The target is a PIN domain-containing protein from the DPANN group.

Target sequence: MTSYYVDTCIYLNLWKKEVDESGNKLWESAKNFFEKAENEEAIIYYSGFLLKELIFLLTTEEYLQKKELFDSSLNFKKTILSKEEYELAKSISKANKQLSFYDVIHILLAKKTNSILVTRDRILIQLSKDYSVEARKPEDL

Starting nanobody, numbered sequentially: QVQLQESGGGLVQAGGSLRLSCAASGNDFSFNYMGWYRQAPGKEREFVAAIRKSGTSKYADSVKGRFTISRDNAKNTVYLQMNSLKPEDTAVYYCASLLFDYWGQGTQVTVSS

In silico complex, binder last:
């Protein structure tokens, strides 16, 4: 059974109808991925850290509406970072300036759940390999 | 474009029953996870029930045992059978795919005492 851990930017691609500078409809690639995941009845993991990112990126009304998605859906499961994993993430982030603390957390949680990390960030895709985490863009799945 | 159209609302006496329907139309739409939501006057919209294409369902605690969600995949239609209705079930009921942000216009359910 395939499982995914989806980066915050992919949700924003979908919800904000985002298009890149070249005119590629990022929202459409995200929609197709989510439809595929739903049809497979795949599990999509999320975390409190992902929710914290959404709080800063959405209005309060938007956040509460999308939070209900996570609470009510059968496809979304919450995963929790252990204290040991939190300290590891701090150590990795200090040692590798190319990855933010939240990026490292997403890598570790994708690893913990044996999930494909779904993201558009090229640095994150490249560096996830160092932690034995497969990371892919939505359109590559 | 996907369009969602609710029907089957109306006025009913407490203890009565209603069946809501949600017909979906549009090319290339997946109905894998569909839900019913409701909003009473002056209150926030709340979850009622949801169903996967497989038939697996989930209910809000306030409606468990009284409401049944079902679907007919061949007709692209989701149903909400509402039994033992109470005045507190009075609300506008919306059919939705929350992840993709598709919503119907809503159907009024009014339960009189």
């Amino acid at each position: 059974m395939t499982s995914y851990y989806v980066d915050t930017c992919i949700y924003l691609n979908l919800w904000k109808k985002e298009v890149d500078e070249s005119g590629n409809k990022l929202w459409e690639s995200a929609k197709n991925f989510f439809e595929k995941a739903e049809n497979e009845e795949a599990i999509i993991y999320y975390s409190g850290f992902l929710l914290k990112e959404l709080i800063f990126l959405l209005t309060t009304e938007e956040y509460l509406q999308k939070k209900e998605l996570f609470d009510s859906s059968l496809n979304f499961k919450k995963t929790i970072l252990s204290k040991e994993e939190y300290e590891l993430a701090k150590s990795i982030s200090k040692a590798n300036k190319q990855l933010s603390f939240y990026d490292v957390i997403h890598i570790l949680l994708a690893k913990k759940t044996n999930s494909i990390l779904v993201t558009r960030d090229r640095i994150l895709i490249q560096l996830s390999k160092d932690y034995s985490v497969e990371a892919r863009k939505p359109e590559d799945l | 474009q996907v369009q969602l159209q609710e029907s089957g609302g109306g006025l009913v006496q407490a203890g009565g029953s209603l069946r809501l329907s949600c017909a979906a139309s549009g090319n290339d739409f997946s109905f894998n996870y569909m839900g019913w939501y409701r909003q009473a006057p002056g209150k926030e919209r709340e979850f009622v029930a949801a169903i996967r294409k497989s038939g697996t369902s989930k209910y809000a605690d306030s409606v468990k045992g009284r409401f049944t969600i079902s679907r007919d995949n061949a007709k692209n239609t989701v149903y909400l059978q509402m039994n033992s209705l109470k005045p507190e079930d009075t609300a506008v009921y919306y059919c939705a795919s929350l992840l993709f942000d598709y919503w119907g216009q809503g159907t009024q359910v009014t339960v009189s005492s």

Every structure and binding effect described here is predicted by computation rather than measured.

## Positions 54 and 100

The binder's Ser54, in CDR2, grazes target Glu41, while its Phe100, in CDR3, rests against target Lys31, Phe34, Glu35 and Glu38. Is p.Ser54Ala/p.Phe100Leu likely to make the binder stickier?

No, likely less sticky, so the starting design remains the incumbent, the best so far. The variant has no reliable pose, and either mutation could be responsible.

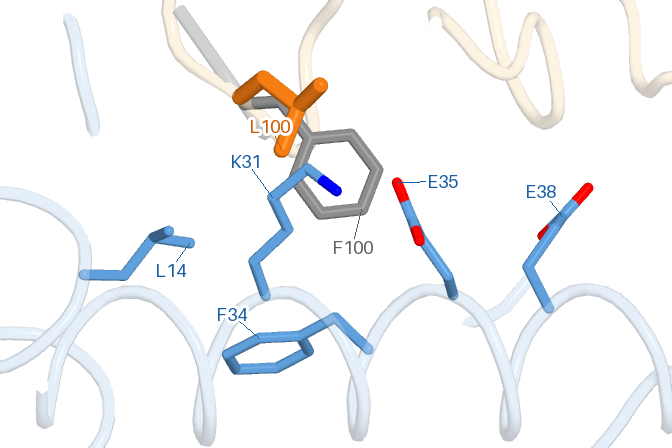
Close-up of p.Phe100Leu by target Lys31, Phe34, Glu35 and Glu38, with the old side chain gray, the new one orange and target residues blue. These views use one predicted model apiece and draw its polar contacts as dashes; the text goes by what most predictions agree on, which may be fewer bonds.

## Position 99

In CDR3, Leu99 contacts target Phe34, Leu69 and Phe76, and its backbone hydrogen-bonds to Trp15. Does p.Leu99Ile weaken predicted binding?

No, binding looks unaffected, and leucine stays. Isoleucine keeps the hydrogen bond and trades Phe76 for packing against target Tyr11, Leu14 and Trp15, apparently an even exchange of hydrophobic contacts.

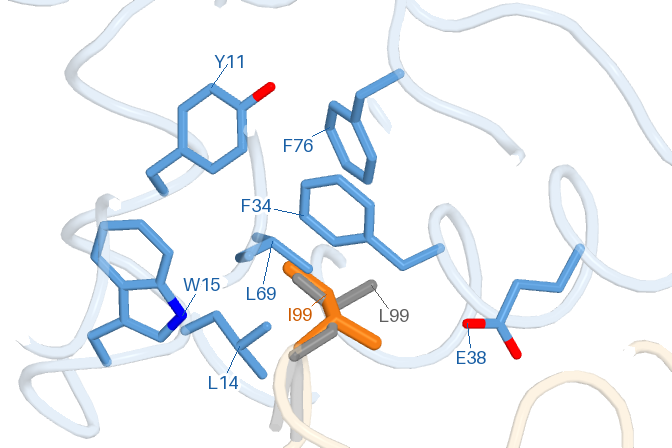
p.Leu99Ile among target Tyr11, Leu14, Trp15, Phe34, Leu69 and Phe76.

## Position 100

Phe100 lies along the target helix bearing Lys31, Phe34, Glu35 and Glu38. If the incumbent acquires p.Phe100Asn, which way would predicted binding move?

Downward, most likely, so phenylalanine stays. No dependable pose emerges. A small polar amide probably cannot replace a ring that covers target Phe34 and the hydrocarbon stems of its charged neighbours.

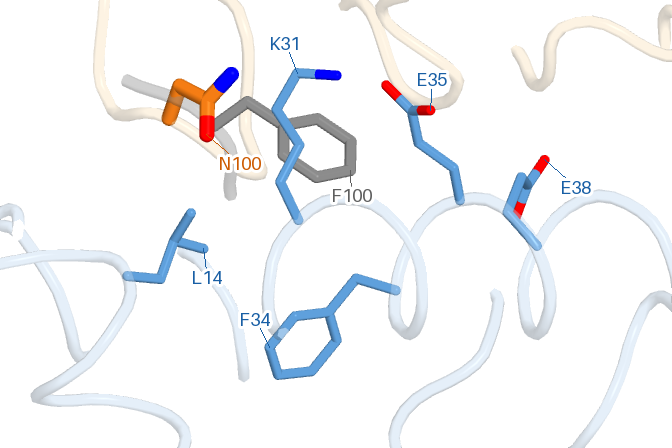
p.Phe100Asn beside target Lys31, Phe34, Glu35 and Glu38.

## Position 29

Phe29, in CDR1, only brushes target Glu35. Is p.Phe29Ser likely to make the binder stickier?

Yes, likely stickier, and this variant becomes the incumbent. Serine makes no lasting contact, but the binder's Tyr33 gains packing and a backbone hydrogen bond at target Leu74, and Arg52 now leans on target Glu41. Shedding an underused ring may let the loops settle better.

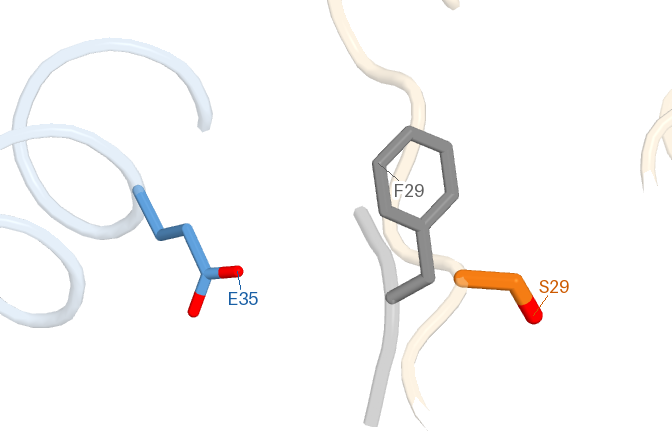
p.Phe29Ser near target Glu35.

## Position 33

Tyr33, in CDR1, hydrogen-bonds to the backbone of target Ser72, Ser73 and Leu74 and presses against the last two. Does p.Tyr33Gln weaken predicted binding?

No, it strengthens it greatly, giving a new incumbent. Glutamine keeps both interactions with Leu74, releases the serines and hydrogen-bonds to target Asn75. A slim, flexible amide seems to suit this loop better than a ring. An unfavourable approach of binder Asp28 to target Glu35 also disappears, which may help.

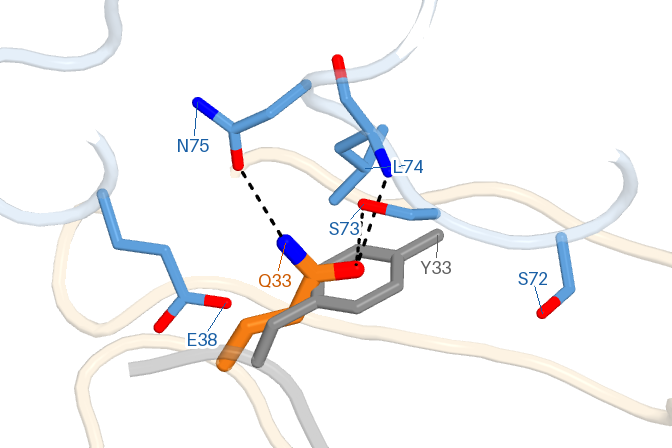
p.Tyr33Gln beside target Ser72, Ser73, Leu74 and Asn75.

## Position 33 again

Gln33 now holds target Leu74 and Asn75. Suppose the incumbent acquires p.Gln33Trp: where would predicted binding go?

Sharply downward, most likely, and glutamine is kept. The variant cannot be placed with confidence. Tryptophan is probably too bulky here and cannot mimic the amide's hydrogen bonding.

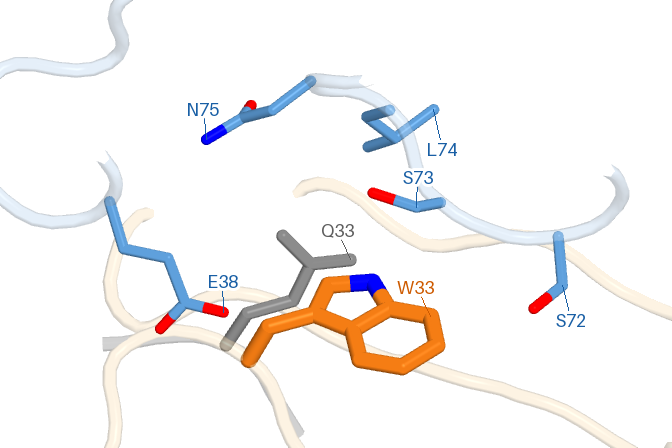
p.Gln33Trp beside target Ser72, Ser73, Leu74 and Asn75.

## Position 100 again

In the incumbent, Phe100 touches target Lys31, Phe34 and Glu35. Is p.Phe100Tyr likely to make the binder stickier?

No, likely unchanged, so the mutation is not adopted. Tyrosine keeps those contacts, reaches target Leu14 and Glu38, and hydrogen-bonds to Glu38 and the Glu35 backbone. However, binder Gln33 loses its bond to target Asn75. The shared aromatic ring appears to matter more than the added hydroxyl.

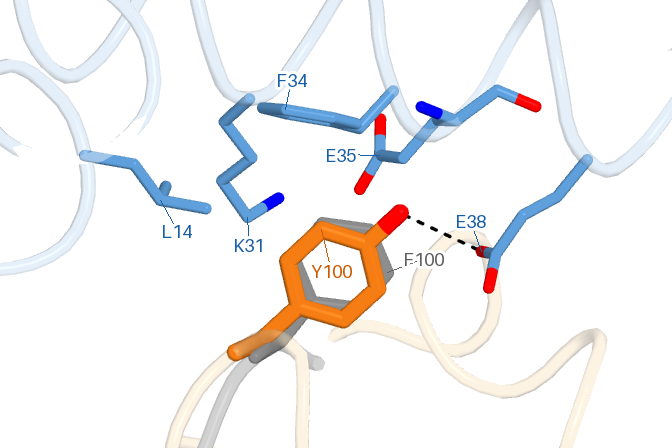
p.Phe100Tyr against target Leu14, Lys31, Phe34, Glu35 and Glu38.

## Position 54

The binder's Ser54 now hydrogen-bonds to target Glu41. Does p.Ser54Asn weaken predicted binding?

Yes, it does, by a wide margin, and serine stays. Asparagine still bonds to Glu41, and binder Asn32 gains a bond to the target's Glu38 backbone, so the contacts do not explain the drop.

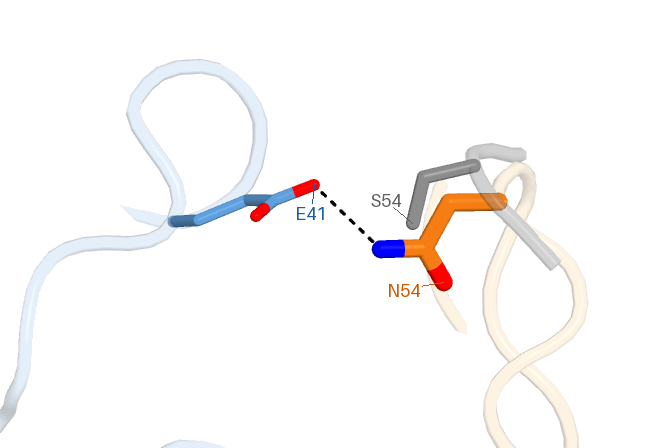
p.Ser54Asn next to target Glu41.

## Position 99 again

Leu99 currently sits against target Phe34, Glu38 and Leu69. Were the incumbent to acquire p.Leu99Met, which direction would predicted binding take?

Upward, most likely, and the mutation is carried forward. Methionine keeps Phe34 and Leu69 and exchanges Glu38 for Phe76. Its unbranched, flexible chain may fit this hydrophobic patch more snugly than leucine or isoleucine.

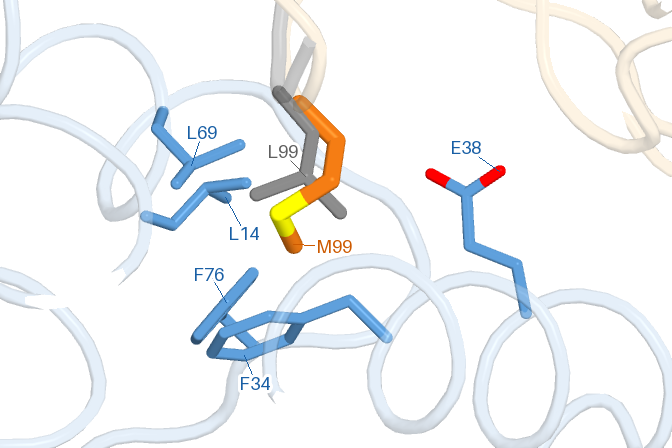
p.Leu99Met among target Phe34, Glu38, Leu69 and Phe76.

## Position 52

Arg52, in CDR2, forms a salt bridge with target Glu41, hydrogen-bonds to the Leu74 backbone and packs against both residues. Is p.Arg52Lys likely to make the binder stickier?

No, likely far less sticky, so arginine remains. Lysine preserves the salt bridge and Leu74 packing but loses the backbone bond. Binder Gln33 and Ser54 also lose their bonds to target Asn75 and Glu41. Charge alone seems insufficient: arginine's broad guanidinium group can serve several partners at once.

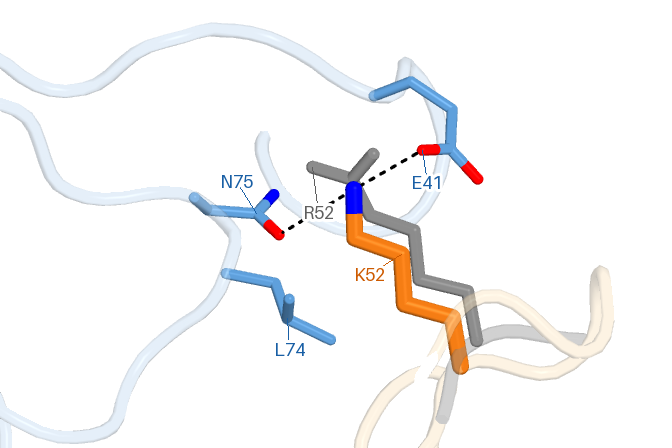
p.Arg52Lys beside target Glu41, Leu74 and Asn75.

## Back to position 100

Phe100 still covers target Lys31, Phe34 and Glu35. Does p.Phe100Val weaken predicted binding?

Yes, severely, and the incumbent stands. Valine touches Lys31 and Glu35 but misses Phe34. Although hydrophobic, it is probably too short to stand in for a ring.

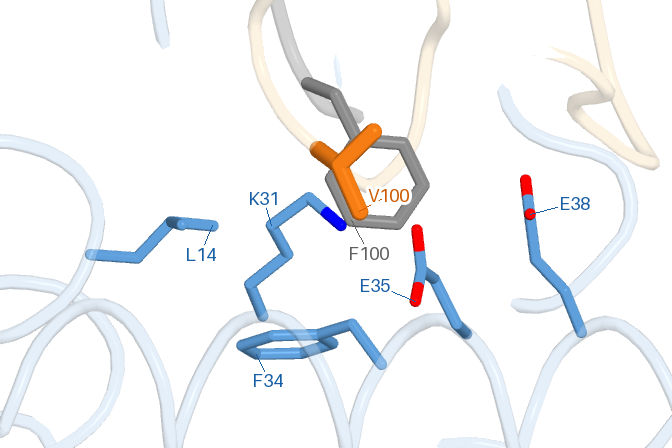
p.Phe100Val beside target Lys31, Phe34 and Glu35.

## Positions 50 and 101

Ala50, in CDR2, skims target Ser72 and Leu74, while Asp101, in CDR3, hardly reaches target Gln65 and Lys66. If the incumbent acquires p.Ala50Val/p.Asp101Gly, which way would predicted binding move?

Upward, most likely, and both mutations are kept. Valine packs against Leu74, whereas glycine has no persistent partner. In CDR1, Asn27 gains a hydrogen bond to target Glu35, and Ser30 to Lys31 and Glu35. Valine may fill a gap and glycine may relax CDR3, but their contributions cannot be separated.

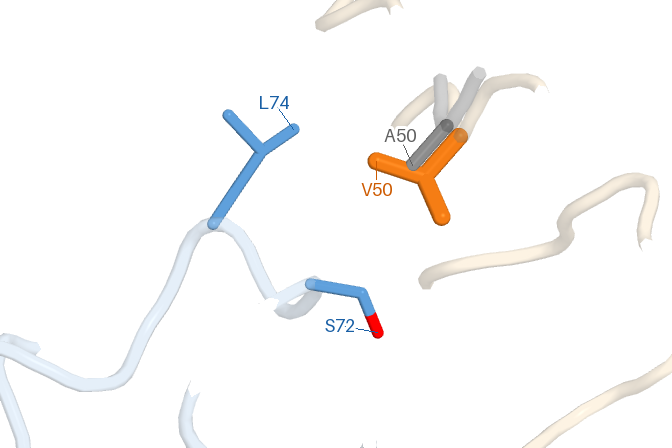
p.Ala50Val near target Ser72 and Leu74.

## Positions 98 and 102

In CDR3, Leu98 rests on target Glu68 and Leu69, and Tyr102 just grazes target Lys31. Is p.Leu98Val/p.Tyr102Arg likely to make the binder stickier?

No, likely much less sticky, so neither mutation is kept. Valine trades Glu68 for target Ser73, and arginine only brushes Leu69. Binder Asn27, Ser30 and Asn32 each lose a hydrogen bond to the target. The binder may have shifted, though neither mutation can be singled out.

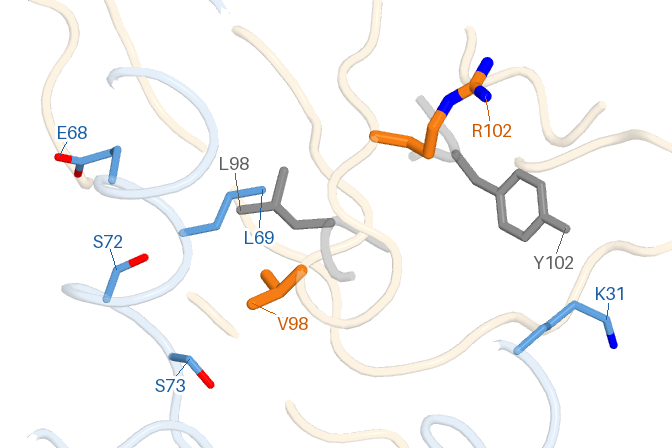
p.Leu98Val/p.Tyr102Arg with target Lys31, Glu68, Leu69, Ser72 and Ser73.

## Position 52 again

Arg52 continues to bridge target Glu41 and Leu74. Does p.Arg52Asn weaken predicted binding?

Yes, it does, and arginine stays. Asparagine still touches Leu74 but loses the salt bridge and backbone bond. As with lysine, the likely problem is failing to bond with both target residues together.

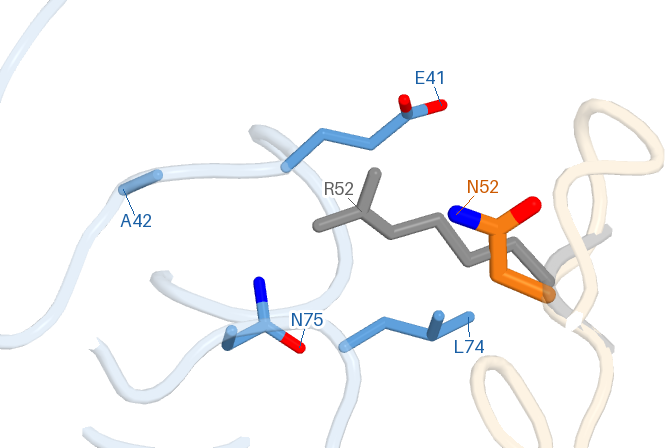
p.Arg52Asn near target Glu41, Ala42, Leu74 and Asn75.

## Position 29 again

The binder's Ser29 now lies against target Glu35. Should the incumbent acquire p.Ser29Asp, where would predicted binding go?

Probably nowhere; it stays flat, and serine is retained. Aspartate keeps the contact while bringing a like charge close to Glu35. Surrounding water may soften the repulsion.

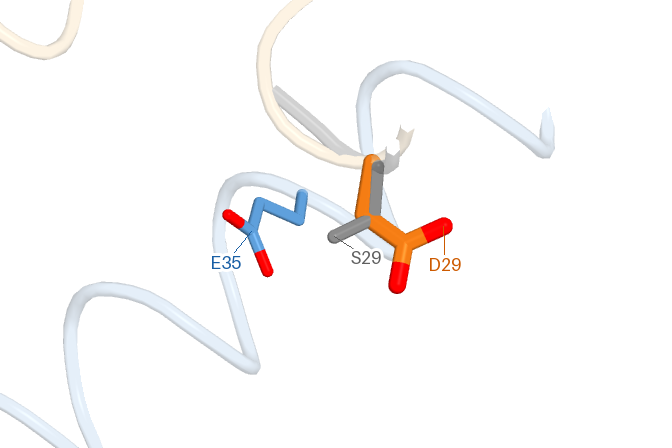
p.Ser29Asp next to target Glu35.

## What the target wants

The best design carries p.Phe29Ser/p.Tyr33Gln/p.Ala50Val/p.Leu99Met/p.Asp101Gly. Its modelled interface is confident, and it is predicted to bind far better than the start.

Final sequence: QVQLQESGGGLVQAGGSLRLSCAASGNDSSFNQMGWYRQAPGKEREFVAVIRKSGTSKYADSVKGRFTISRDNAKNTVYLQMNSLKPEDTAVYYCASLMFGYWGQGTQVTVSS

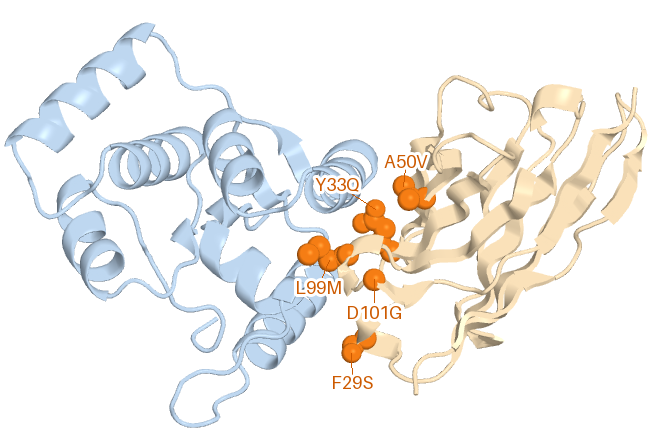
The final complex, with the target pale blue, the binder pale orange and side chains that differ from the start as orange spheres.

The predictions favor two anchors. One is CDR3, with flexible, hydrophobic Met99 against target Phe34, Leu69 and Phe76, and an aromatic ring, phenylalanine or tyrosine, at binder position 100 over Lys31, Phe34 and Glu35. The other centres on target Glu41, Leu74 and Asn75. There the binder does best with Gln33's slim amide, Arg52's combination of charge and hydrogen bonding, and Ser54's small hydroxyl, while Val50, Thr56 and Lys58 pack around Leu74.

At binder position 29, a small polar residue is favored over phenylalanine. Val50 and Gly101 are supported only as a pair, as is keeping Leu98 and Tyr102.

The predictions argue against large rings at binder position 33, lysine or asparagine at 52, asparagine at 54, and small side chains at 100. Extra contacts alone do not ensure better predicted binding, as Ile99 and Tyr100 show.